# Covering the strand face of an Hfq-related protein with an antibody Fv

The binder covers a face of the target built largely from beta strands. At its middle lies a greasy, partly aromatic patch. Polar loops and the chain's start border it on one side, and basic residues are scattered around it. The target is an Hfq-related RNA-binding protein from unclassified Chamaesiphon, possibly shown as a single domain. The binder is an antibody Fv with a heavy and a light chain.

No measured affinities support what follows: structures and outcomes alike are computed, and whether any design really binds is unknown.

Target sequence: MSELDVNLPSTRQTQGSIKDKIEVSIKLLTGDVFVGRIVWQDPQCLFFTDTNDRKTLISRRAIAYIQYQ

Starting binder, heavy then light: VH: QVQLQQSGPGLVKPSQTLSLTCGISGDSITKLFTYWNWLRQSPSRGLEWLGRTAFSEDPFNDYAVSMKSRITINPDTSRNQFSLQLNSVTPEDTAVYYCARYAYTRVSGELHFDAVWGRGTLVTVSS VL: QSVLTQPPSASGTPGQRVTISCSGSSSDTDIEFVNWYQQVPGKPPKLLIYYDNSRASGVSDRFSGSKSGTSASLAISGLQSEDEADYYCEAMDSDEGVQVFGGGTKLTVL

Predicted starting complex, target first:
Amino acid sequence: MSELDVNLPSTRQTQGSIKDKIEVSIKLLTGDVFVGRIVWQDPQCLFFTDTNDRKTLISRRAIAYIQYQ
Amino acid sequence: QVQLQQSGPGLVKPSQTLSLTCGISGDSITKLFTYWNWLRQSPSRGLEWLGRTAFSEDPFNDYAVSMKSRITINPDTSRNQFSLQLNSVTPEDTAVYYCARYAYTRVSGELHFDAVWGRGTLVTVSS
Amino acid sequence: QSVLTQPPSASGTPGQRVTISCSGSSSDTDIEFVNWYQQVPGKPPKLLIYYDNSRASGVSDRFSGSKSGTSASLAISGLQSEDEADYYCEAMDSDEGVQVFGGGTKLTVL
């Protein structure tokens, strides 16, 4: 049973971006790019809302990288 | 149509373990982007979210901070059901307990949300 | 620790429009993507609104949701006697990643 490891620096950075509503850019392994903010996270997904207010559940395994602004 | 069938004893003695089961029909417990929740409701505390189990490639659980020390939620894929165990109960745990399905689905390019609740089970914690 | 605040009661007469508020009580409360539920006595909660203002399937267009700043609202237009129920808001607590509910609003139709 997996859990979110809140001691990882990457998890803490994501938590901070959620709290402060920081704009991020998420690039998927497919090459798609999402620009917006992360609304919440769980061990396997990020709930994302883009700049047009479209909502997407993004699987962590599909992410190439996240750029925090 | 998804339906949730709750079962379990309605009376539990203090210091014992409260155990409830939620059966699922019309959907699979392993459905992606679907969260299987336990909640409760009492006059003194209102509605409280207790925790959830969910599937992707691996199952995972999230629990309310106040409950982490006493709560376990177990999925059972072979029976298509999930259970709640709450240890060391006191009379303050007396409540109507609900299971609920929170599901995210993509419809015509938009992410939709739906929530379906079971009928509730009153559990009284009393000597 | 986030708390969502709702008025404990609201009332109106048939045909009126009534609103029920839901607000965060601390600086860490995230009130985005608020869900609204209706609970008729003796029954489980039923989803009315999700993502602040999206109506759930089968829900009358008399129900609408909105958000302004740190406050969310449920509006019920053309009030009917069957709208008499308890109403709850729900949101995600951004600090803990857990769901939180408002205390509920008992709506009386006079």

Numbering is sequential along each chain, not an antibody scheme. In the starting model, heavy Y104 lies against target W40, F47 and L57, while heavy F33 covers C45 and L57. Heavy F60 covers D42, P43 and Q44. On the other chain, light F33 and Y51 cover F47 and K55, and light E32 forms salt bridges with K21 and R37. This design is the first template.

## Heavy F33L, D58Y and Y104K

F33 rests on target C45 and L57, D58 forms a salt bridge with R61, and Y104 lies across W40, F47 and L57. With all three substitutions on the binder, predicted binding is far down versus the template, which stays. The model settles on no reliable pose, so new contacts cannot be read. One likely problem is Y104K, which puts a charge where an aromatic ring met a greasy patch.

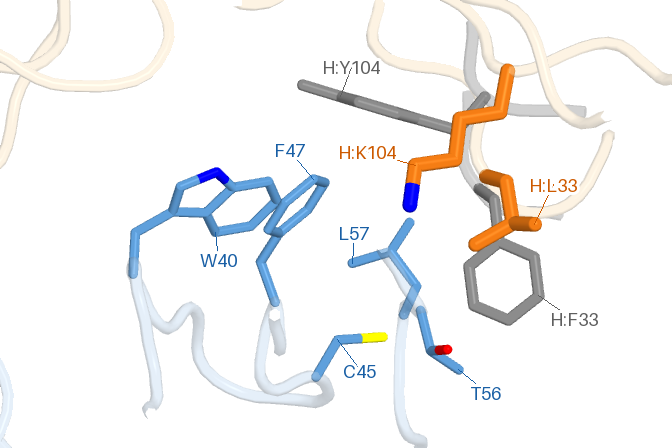
Heavy Y104K and F33L laid onto the earlier pose, with old side chains gray, new ones orange and target residues W40, C45, F47, T56 and L57 blue. Throughout, dashed lines are the polar contacts of just the one model drawn; the text goes by what most predictions agree on, which may be fewer bonds.

## Light G97D

G97 has no steady contact with the target. Relative to the template, G97D is predicted to bind far worse, and the template is kept. No dependable pose emerges, and the old contacts don't explain the size of the drop. The added negative charge is a plausible culprit.

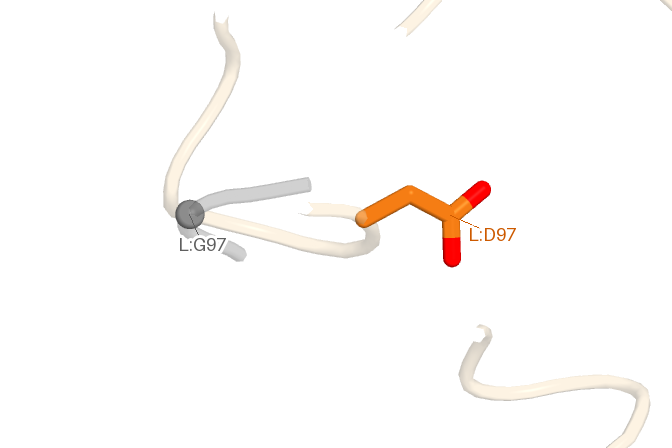
Light G97D laid onto the earlier pose, with no target residue close enough to be drawn.

## Heavy S56H, P59Y and Y104L

S56 hydrogen-bonds to target Q44, P59 touches M1 and pairs backbone to backbone with S2, and Y104 covers W40, F47 and L57. Once these substitutions are made, the binder is expected to grip the target far more loosely than the template does. The template stands. The mutant's pose is unresolved. Y104L stays greasy but gives up the aromatic ring, which may matter beside W40 and F47, though the three effects cannot be separated.

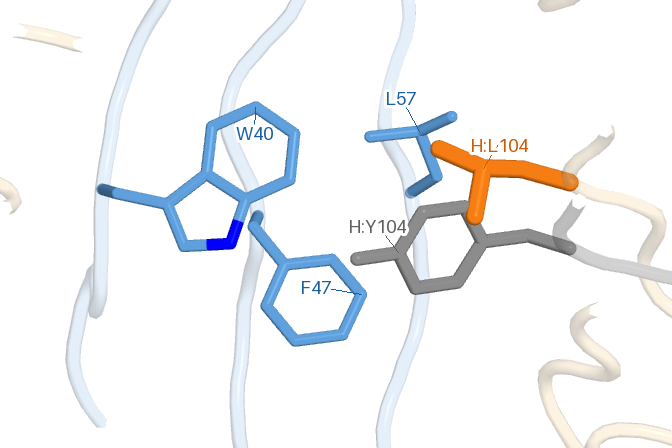
Heavy Y104L beside target W40, F47 and L57.

## Light F33L

F33 lies against target V39, F47, T49 and K55. The F33L mutant's predicted grip on the target is tighter than before, and it becomes the template. L33 keeps V39 and F47 but gives up T49 and K55. Fewer contacts don't explain a gain; perhaps the smaller greasy side chain simply fits better.

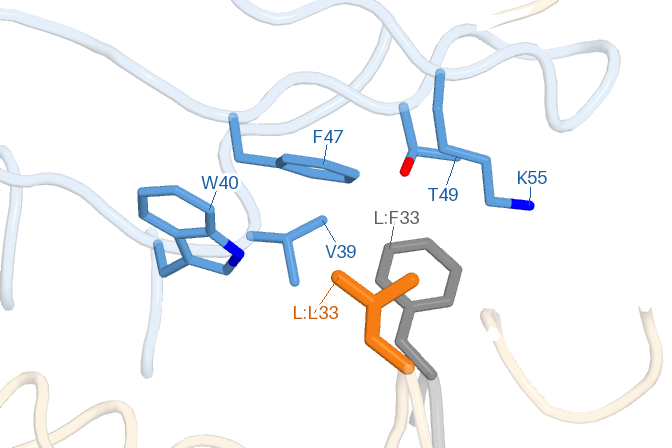
Light F33L near target V39, W40, F47, T49 and K55.

## Heavy G109R with light E32V and D95K

The backbone of heavy G109 hydrogen-bonds to target R54. Light E32 forms salt bridges with K21 and R37 and touches V39, while light D95 grazes Q15 and K19. With the three substitutions on the binder, predicted binding is far down versus the template, which is retained. No trustworthy pose is available. E32V removes the negative charge facing two basic residues, a probable part of the loss.

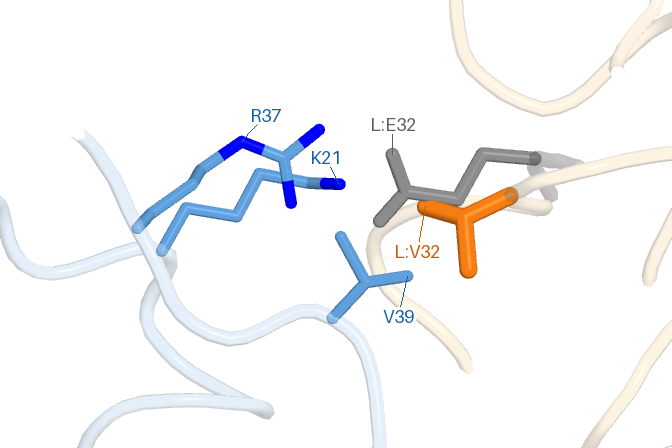
Light E32V laid onto the earlier pose, near target K21, R37 and V39.

## Heavy G109A

This substitution changes only heavy G109, whose backbone hydrogen-bonds to target R54. Relative to the template, G109A is predicted to bind about the same, so the template does not change. A109 loses that bond and only grazes R54, which suggests the bond contributes little.

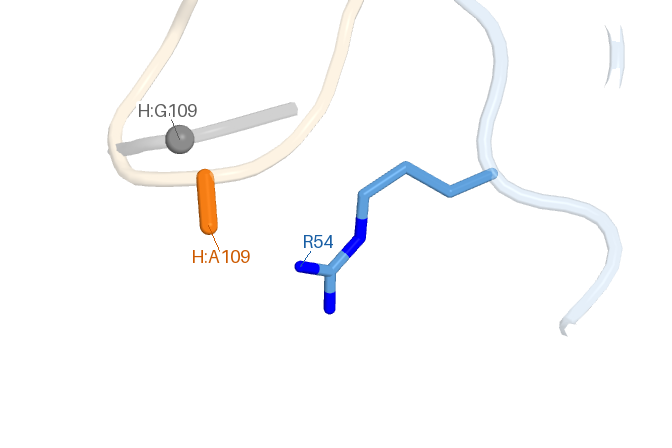
Heavy G109A beside target R54.

## Heavy F33L and F60L with light L33A

Heavy F33 covers target C45 and L57, heavy F60 spans S2, D42, P43 and Q44, and light L33 sits on V39 and F47. Once all three are trimmed, the binder is expected to grip the target more loosely than the template does, and the template remains. The pose shifts. Heavy L33 just reaches L57, L60 keeps only Q44, and light A33 keeps only F47. Heavy R52 gains a salt bridge with D42, but heavy Y35 loses its hydrogen bond there. Smaller side chains probably cover less of the greasy surface.

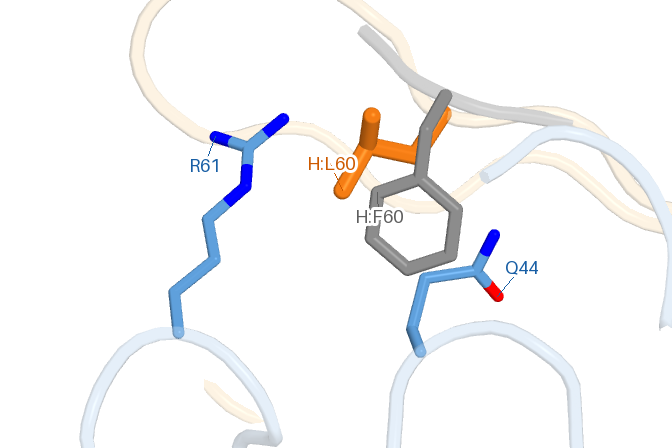
Heavy F60L near target Q44 and R61, with the old binder laid onto the new pose.

## Heavy P59A

P59 rests on target M1. The P59A mutant's predicted grip on the target is about as tight as before; the template stays. A59 leaves M1 and skims S2 and Q44, while the backbones of heavy S56 and D58 gain hydrogen bonds to Q44. Those gains may offset the lost contact.

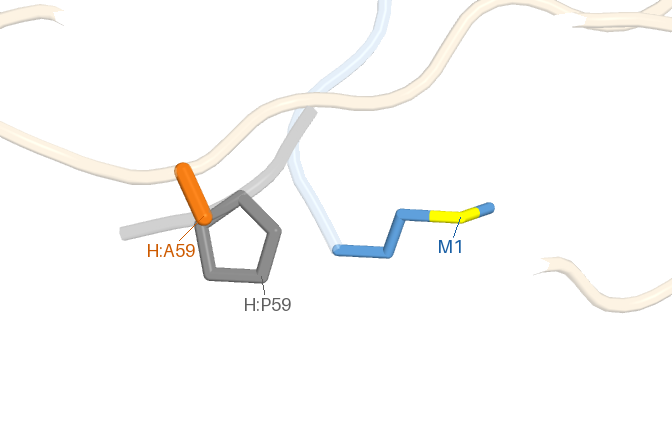
Heavy P59A beside target M1.

## Heavy F55K and L111D with light Y51R

Heavy F55 grazes target Q44, heavy L111 lies on F47, K55, T56 and L57, and light Y51 covers F47 and K55. With these substitutions on the binder, predicted binding is far down versus the template, which is kept. The model offers no firm pose. Y51R sets a positive charge near K55, where repulsion is likely, but the shares of blame are unknown.

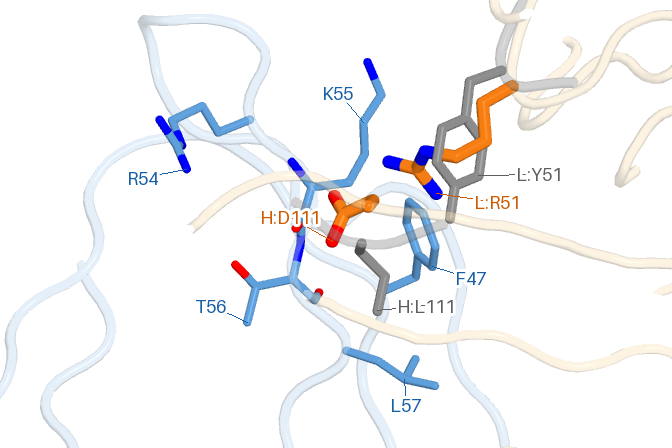
Heavy L111D and light Y51R laid onto the earlier pose, near target F47, R54, K55, T56 and L57.

## Heavy S56Y

S56 rests against target Q44 and hydrogen-bonds to it. Relative to the template, S56Y is predicted to bind far worse, and the template holds. No clear pose results. Tyrosine is much larger than serine, so crowding is a reasonable inference.

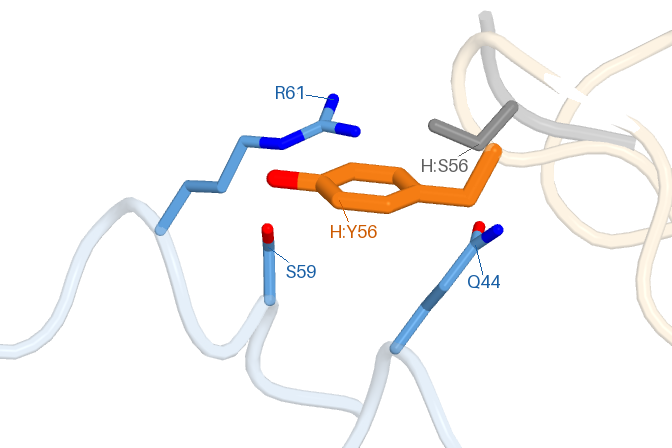
Heavy S56Y laid onto the earlier pose, near target Q44, S59 and R61.

## Light D95G

D95 skims target Q15 and K19. Once D95G is made, the binder is expected to grip the target about as tightly as the template does, so nothing is carried forward. G95 skims Q15 and I18 instead. The backbones of heavy E57 and D58 gain hydrogen bonds to Q44, while heavy R106 comes near R54, a pairing of like charges. The original side chain seems to matter little.

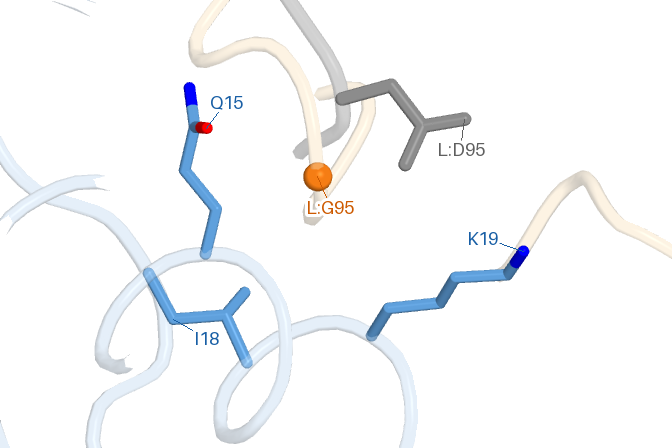
Light D95G near target Q15, I18 and K19.

## Light D95G, E96D and G97N

D95 skims target Q15 and K19, while E96 and G97 have no steady contact. The triple mutant's predicted grip on the target is tighter than before, and it becomes the template. The side chain of N97 hydrogen-bonds to the backbone of Q41, a likely contributor. D96 still touches nothing steadily. D95G alone was predicted to be neutral, but E96D and G97N are not separated.

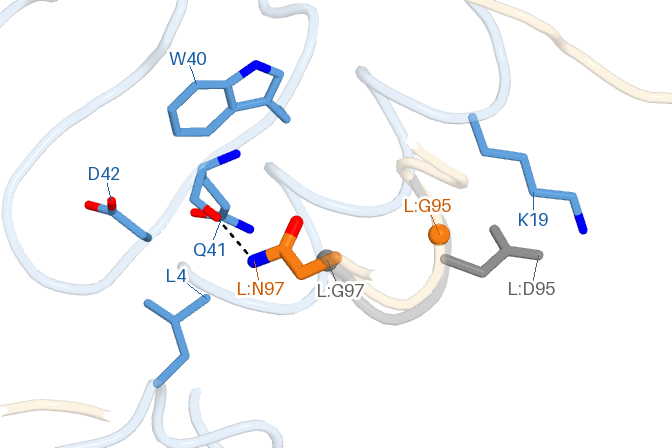
Light G97N and D95G near target L4, K19, W40, Q41 and D42.

## Heavy F60H, N61S and Y104E

F60 covers target D42, P43 and Q44, N61 touches M1, and Y104 lies on W40, F47 and L57. With the three substitutions on the binder, predicted binding is far down versus the template, which stays. H60 loses Q44, S61 loses M1, and E104 keeps only L57. Glutamate's charge probably suits the greasy patch poorly, though all three changes may contribute.

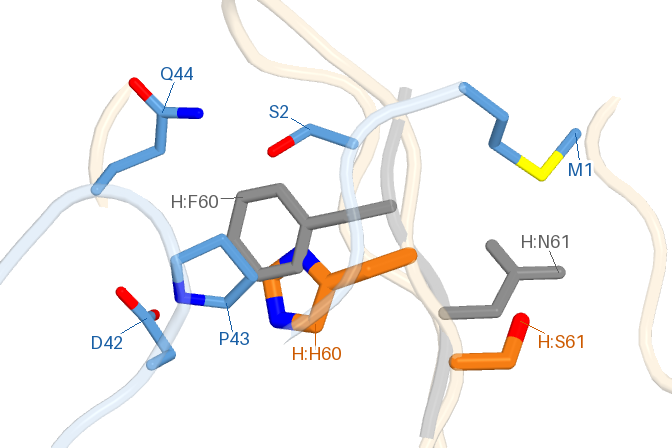
Heavy F60H and N61S near target M1, S2, D42, P43 and Q44.

## Heavy T105S

T105 has no steady contact with the target. Relative to the template, T105S is predicted to bind about the same, and the template is unchanged. S105 makes no steady contact either, consistent with a small change away from the target.

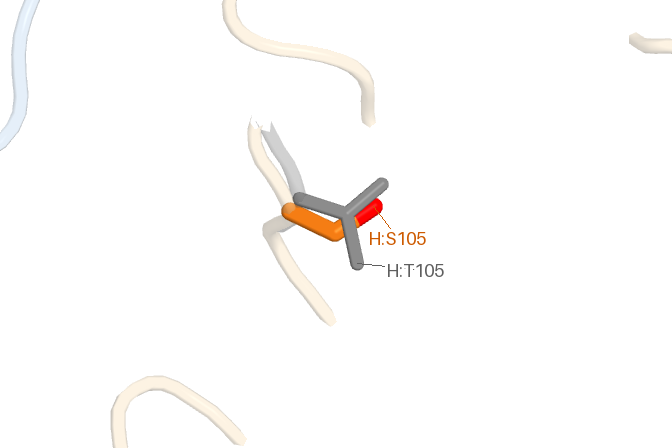
Heavy T105S, with no target residue close enough to be drawn.

## Heavy Y35H, Y104L and L111V

Y35 lies against target W40 and D42 and hydrogen-bonds to D42 and Q44. Y104 covers W40, F47 and L57, and L111 covers F47, K55, T56 and L57. Once these substitutions are made, the binder is expected to grip the target far more loosely than the template does, so the template remains. No usable pose appears. Y104L gives up an aromatic ring near W40, a plausible cause, but the changes came together.

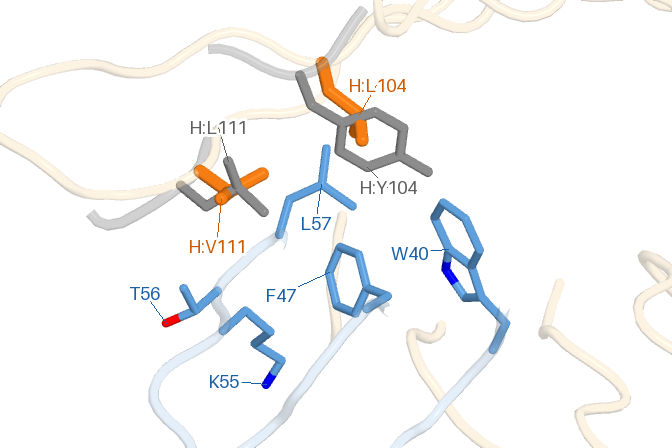
Heavy L111V and Y104L near target W40, F47, K55, T56 and L57.

## Heavy F55S and R106W with light N97Y

Heavy F55 grazes target Q44, heavy R106 sits near the like-charged R54, and the side chain of light N97 hydrogen-bonds to the backbone of Q41. This mutant's predicted grip on the target is looser than before, and the template is kept. Y97 lies on L4 and Q41 but loses the hydrogen bond, a possible cost. W106 reaches T56, and heavy D58 gains a salt bridge with R61, so added contacts do not rescue the combination.

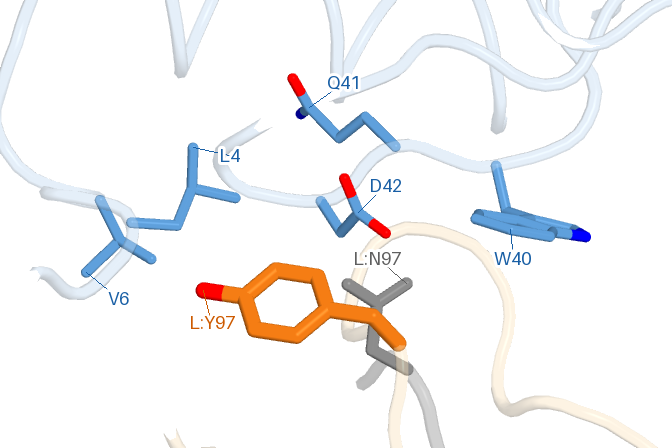
Light N97Y near target L4, V6, W40, Q41 and D42.

## Heavy T105S with light M92Q and S94N

Heavy T105 has no steady contact, light M92 rests on target W40, and light S94 skims I18, V39 and W40. With these substitutions on the binder, predicted binding is up versus the template, and this mutant replaces it. Q92 stays on W40. N94 lies against V39 and W40, and its side chain hydrogen-bonds to V39's backbone, a likely help. T105S alone was predicted to be neutral, but the two light substitutions remain unseparated.

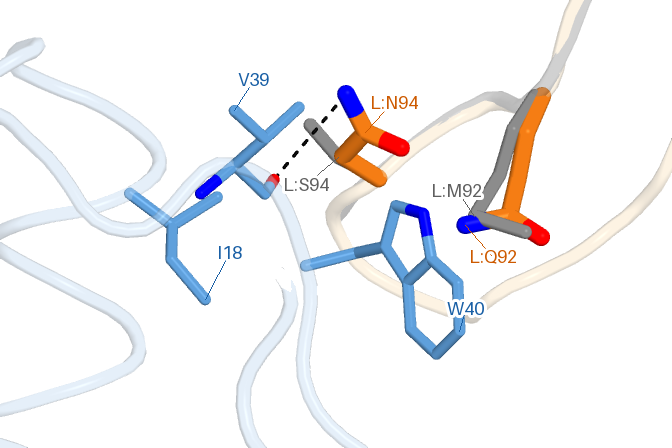
Light S94N and M92Q near target I18, V39 and W40.

## Heavy A54S and R106Q with light D93G

Heavy A54 and light D93 have no steady contact; heavy R106 grazes target T56. Relative to the template, this mutant is predicted to bind less well, and the template stays. S54 hydrogen-bonds to Q44, but heavy F33 loses its contacts with Q44 and light N94 loses its bond to V39's backbone. Those losses may outweigh the gain.

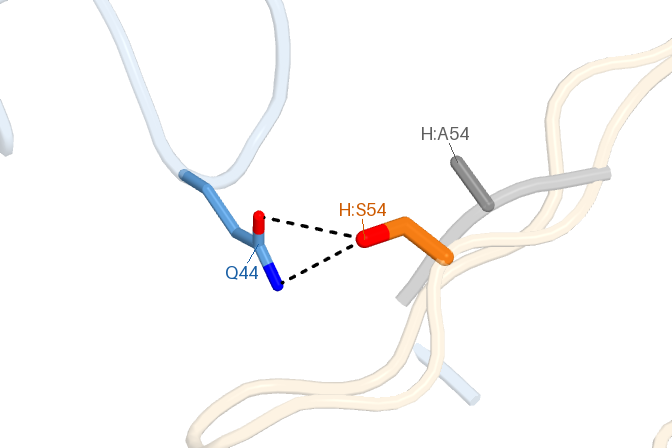
Heavy A54S beside target Q44.

## The final design

The best design is the template carrying heavy T105S and light F33L, M92Q, S94N, D95G, E96D and G97N. It is predicted to bind far better than the starting design, through an interface modelled with moderate confidence.

Final binder, heavy then light: VH: QVQLQQSGPGLVKPSQTLSLTCGISGDSITKLFTYWNWLRQSPSRGLEWLGRTAFSEDPFNDYAVSMKSRITINPDTSRNQFSLQLNSVTPEDTAVYYCARYAYSRVSGELHFDAVWGRGTLVTVSS VL: QSVLTQPPSASGTPGQRVTISCSGSSSDTDIELVNWYQQVPGKPPKLLIYYDNSRASGVSDRFSGSKSGTSASLAISGLQSEDEADYYCEAQDNGDNVQVFGGGTKLTVL

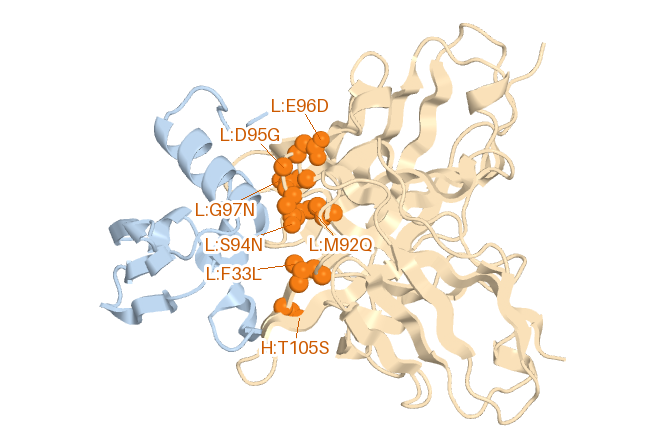
The whole final complex, with the target pale blue, the binder pale orange and side chains that differ from the start as orange spheres.

## What this target wants from a binder

The predictions favor an aromatic, uncharged side chain at heavy 104, over target W40, F47 and L57. Lysine, leucine and glutamate there all came with large predicted losses, though always alongside other changes. Heavy F33, Y35, F60 and L111 are best kept, with the same caution.

Heavy 56, facing Q44, favors a small polar residue: tyrosine alone is predicted to be very costly. Heavy P59 and G109 are predicted to tolerate alanine, but larger replacements there appeared only in failing combinations.

On the light chain, the predictions favor leucine at 33, against V39 and F47. An acid at 32 suits basic K21 and R37, and Y51 is best left uncharged near K55. Asparagines at 94 and 97 can reach the backbones of V39 and Q41, although their separate contributions are untested. Avoid aspartate at 97, which is predicted to be very harmful on its own.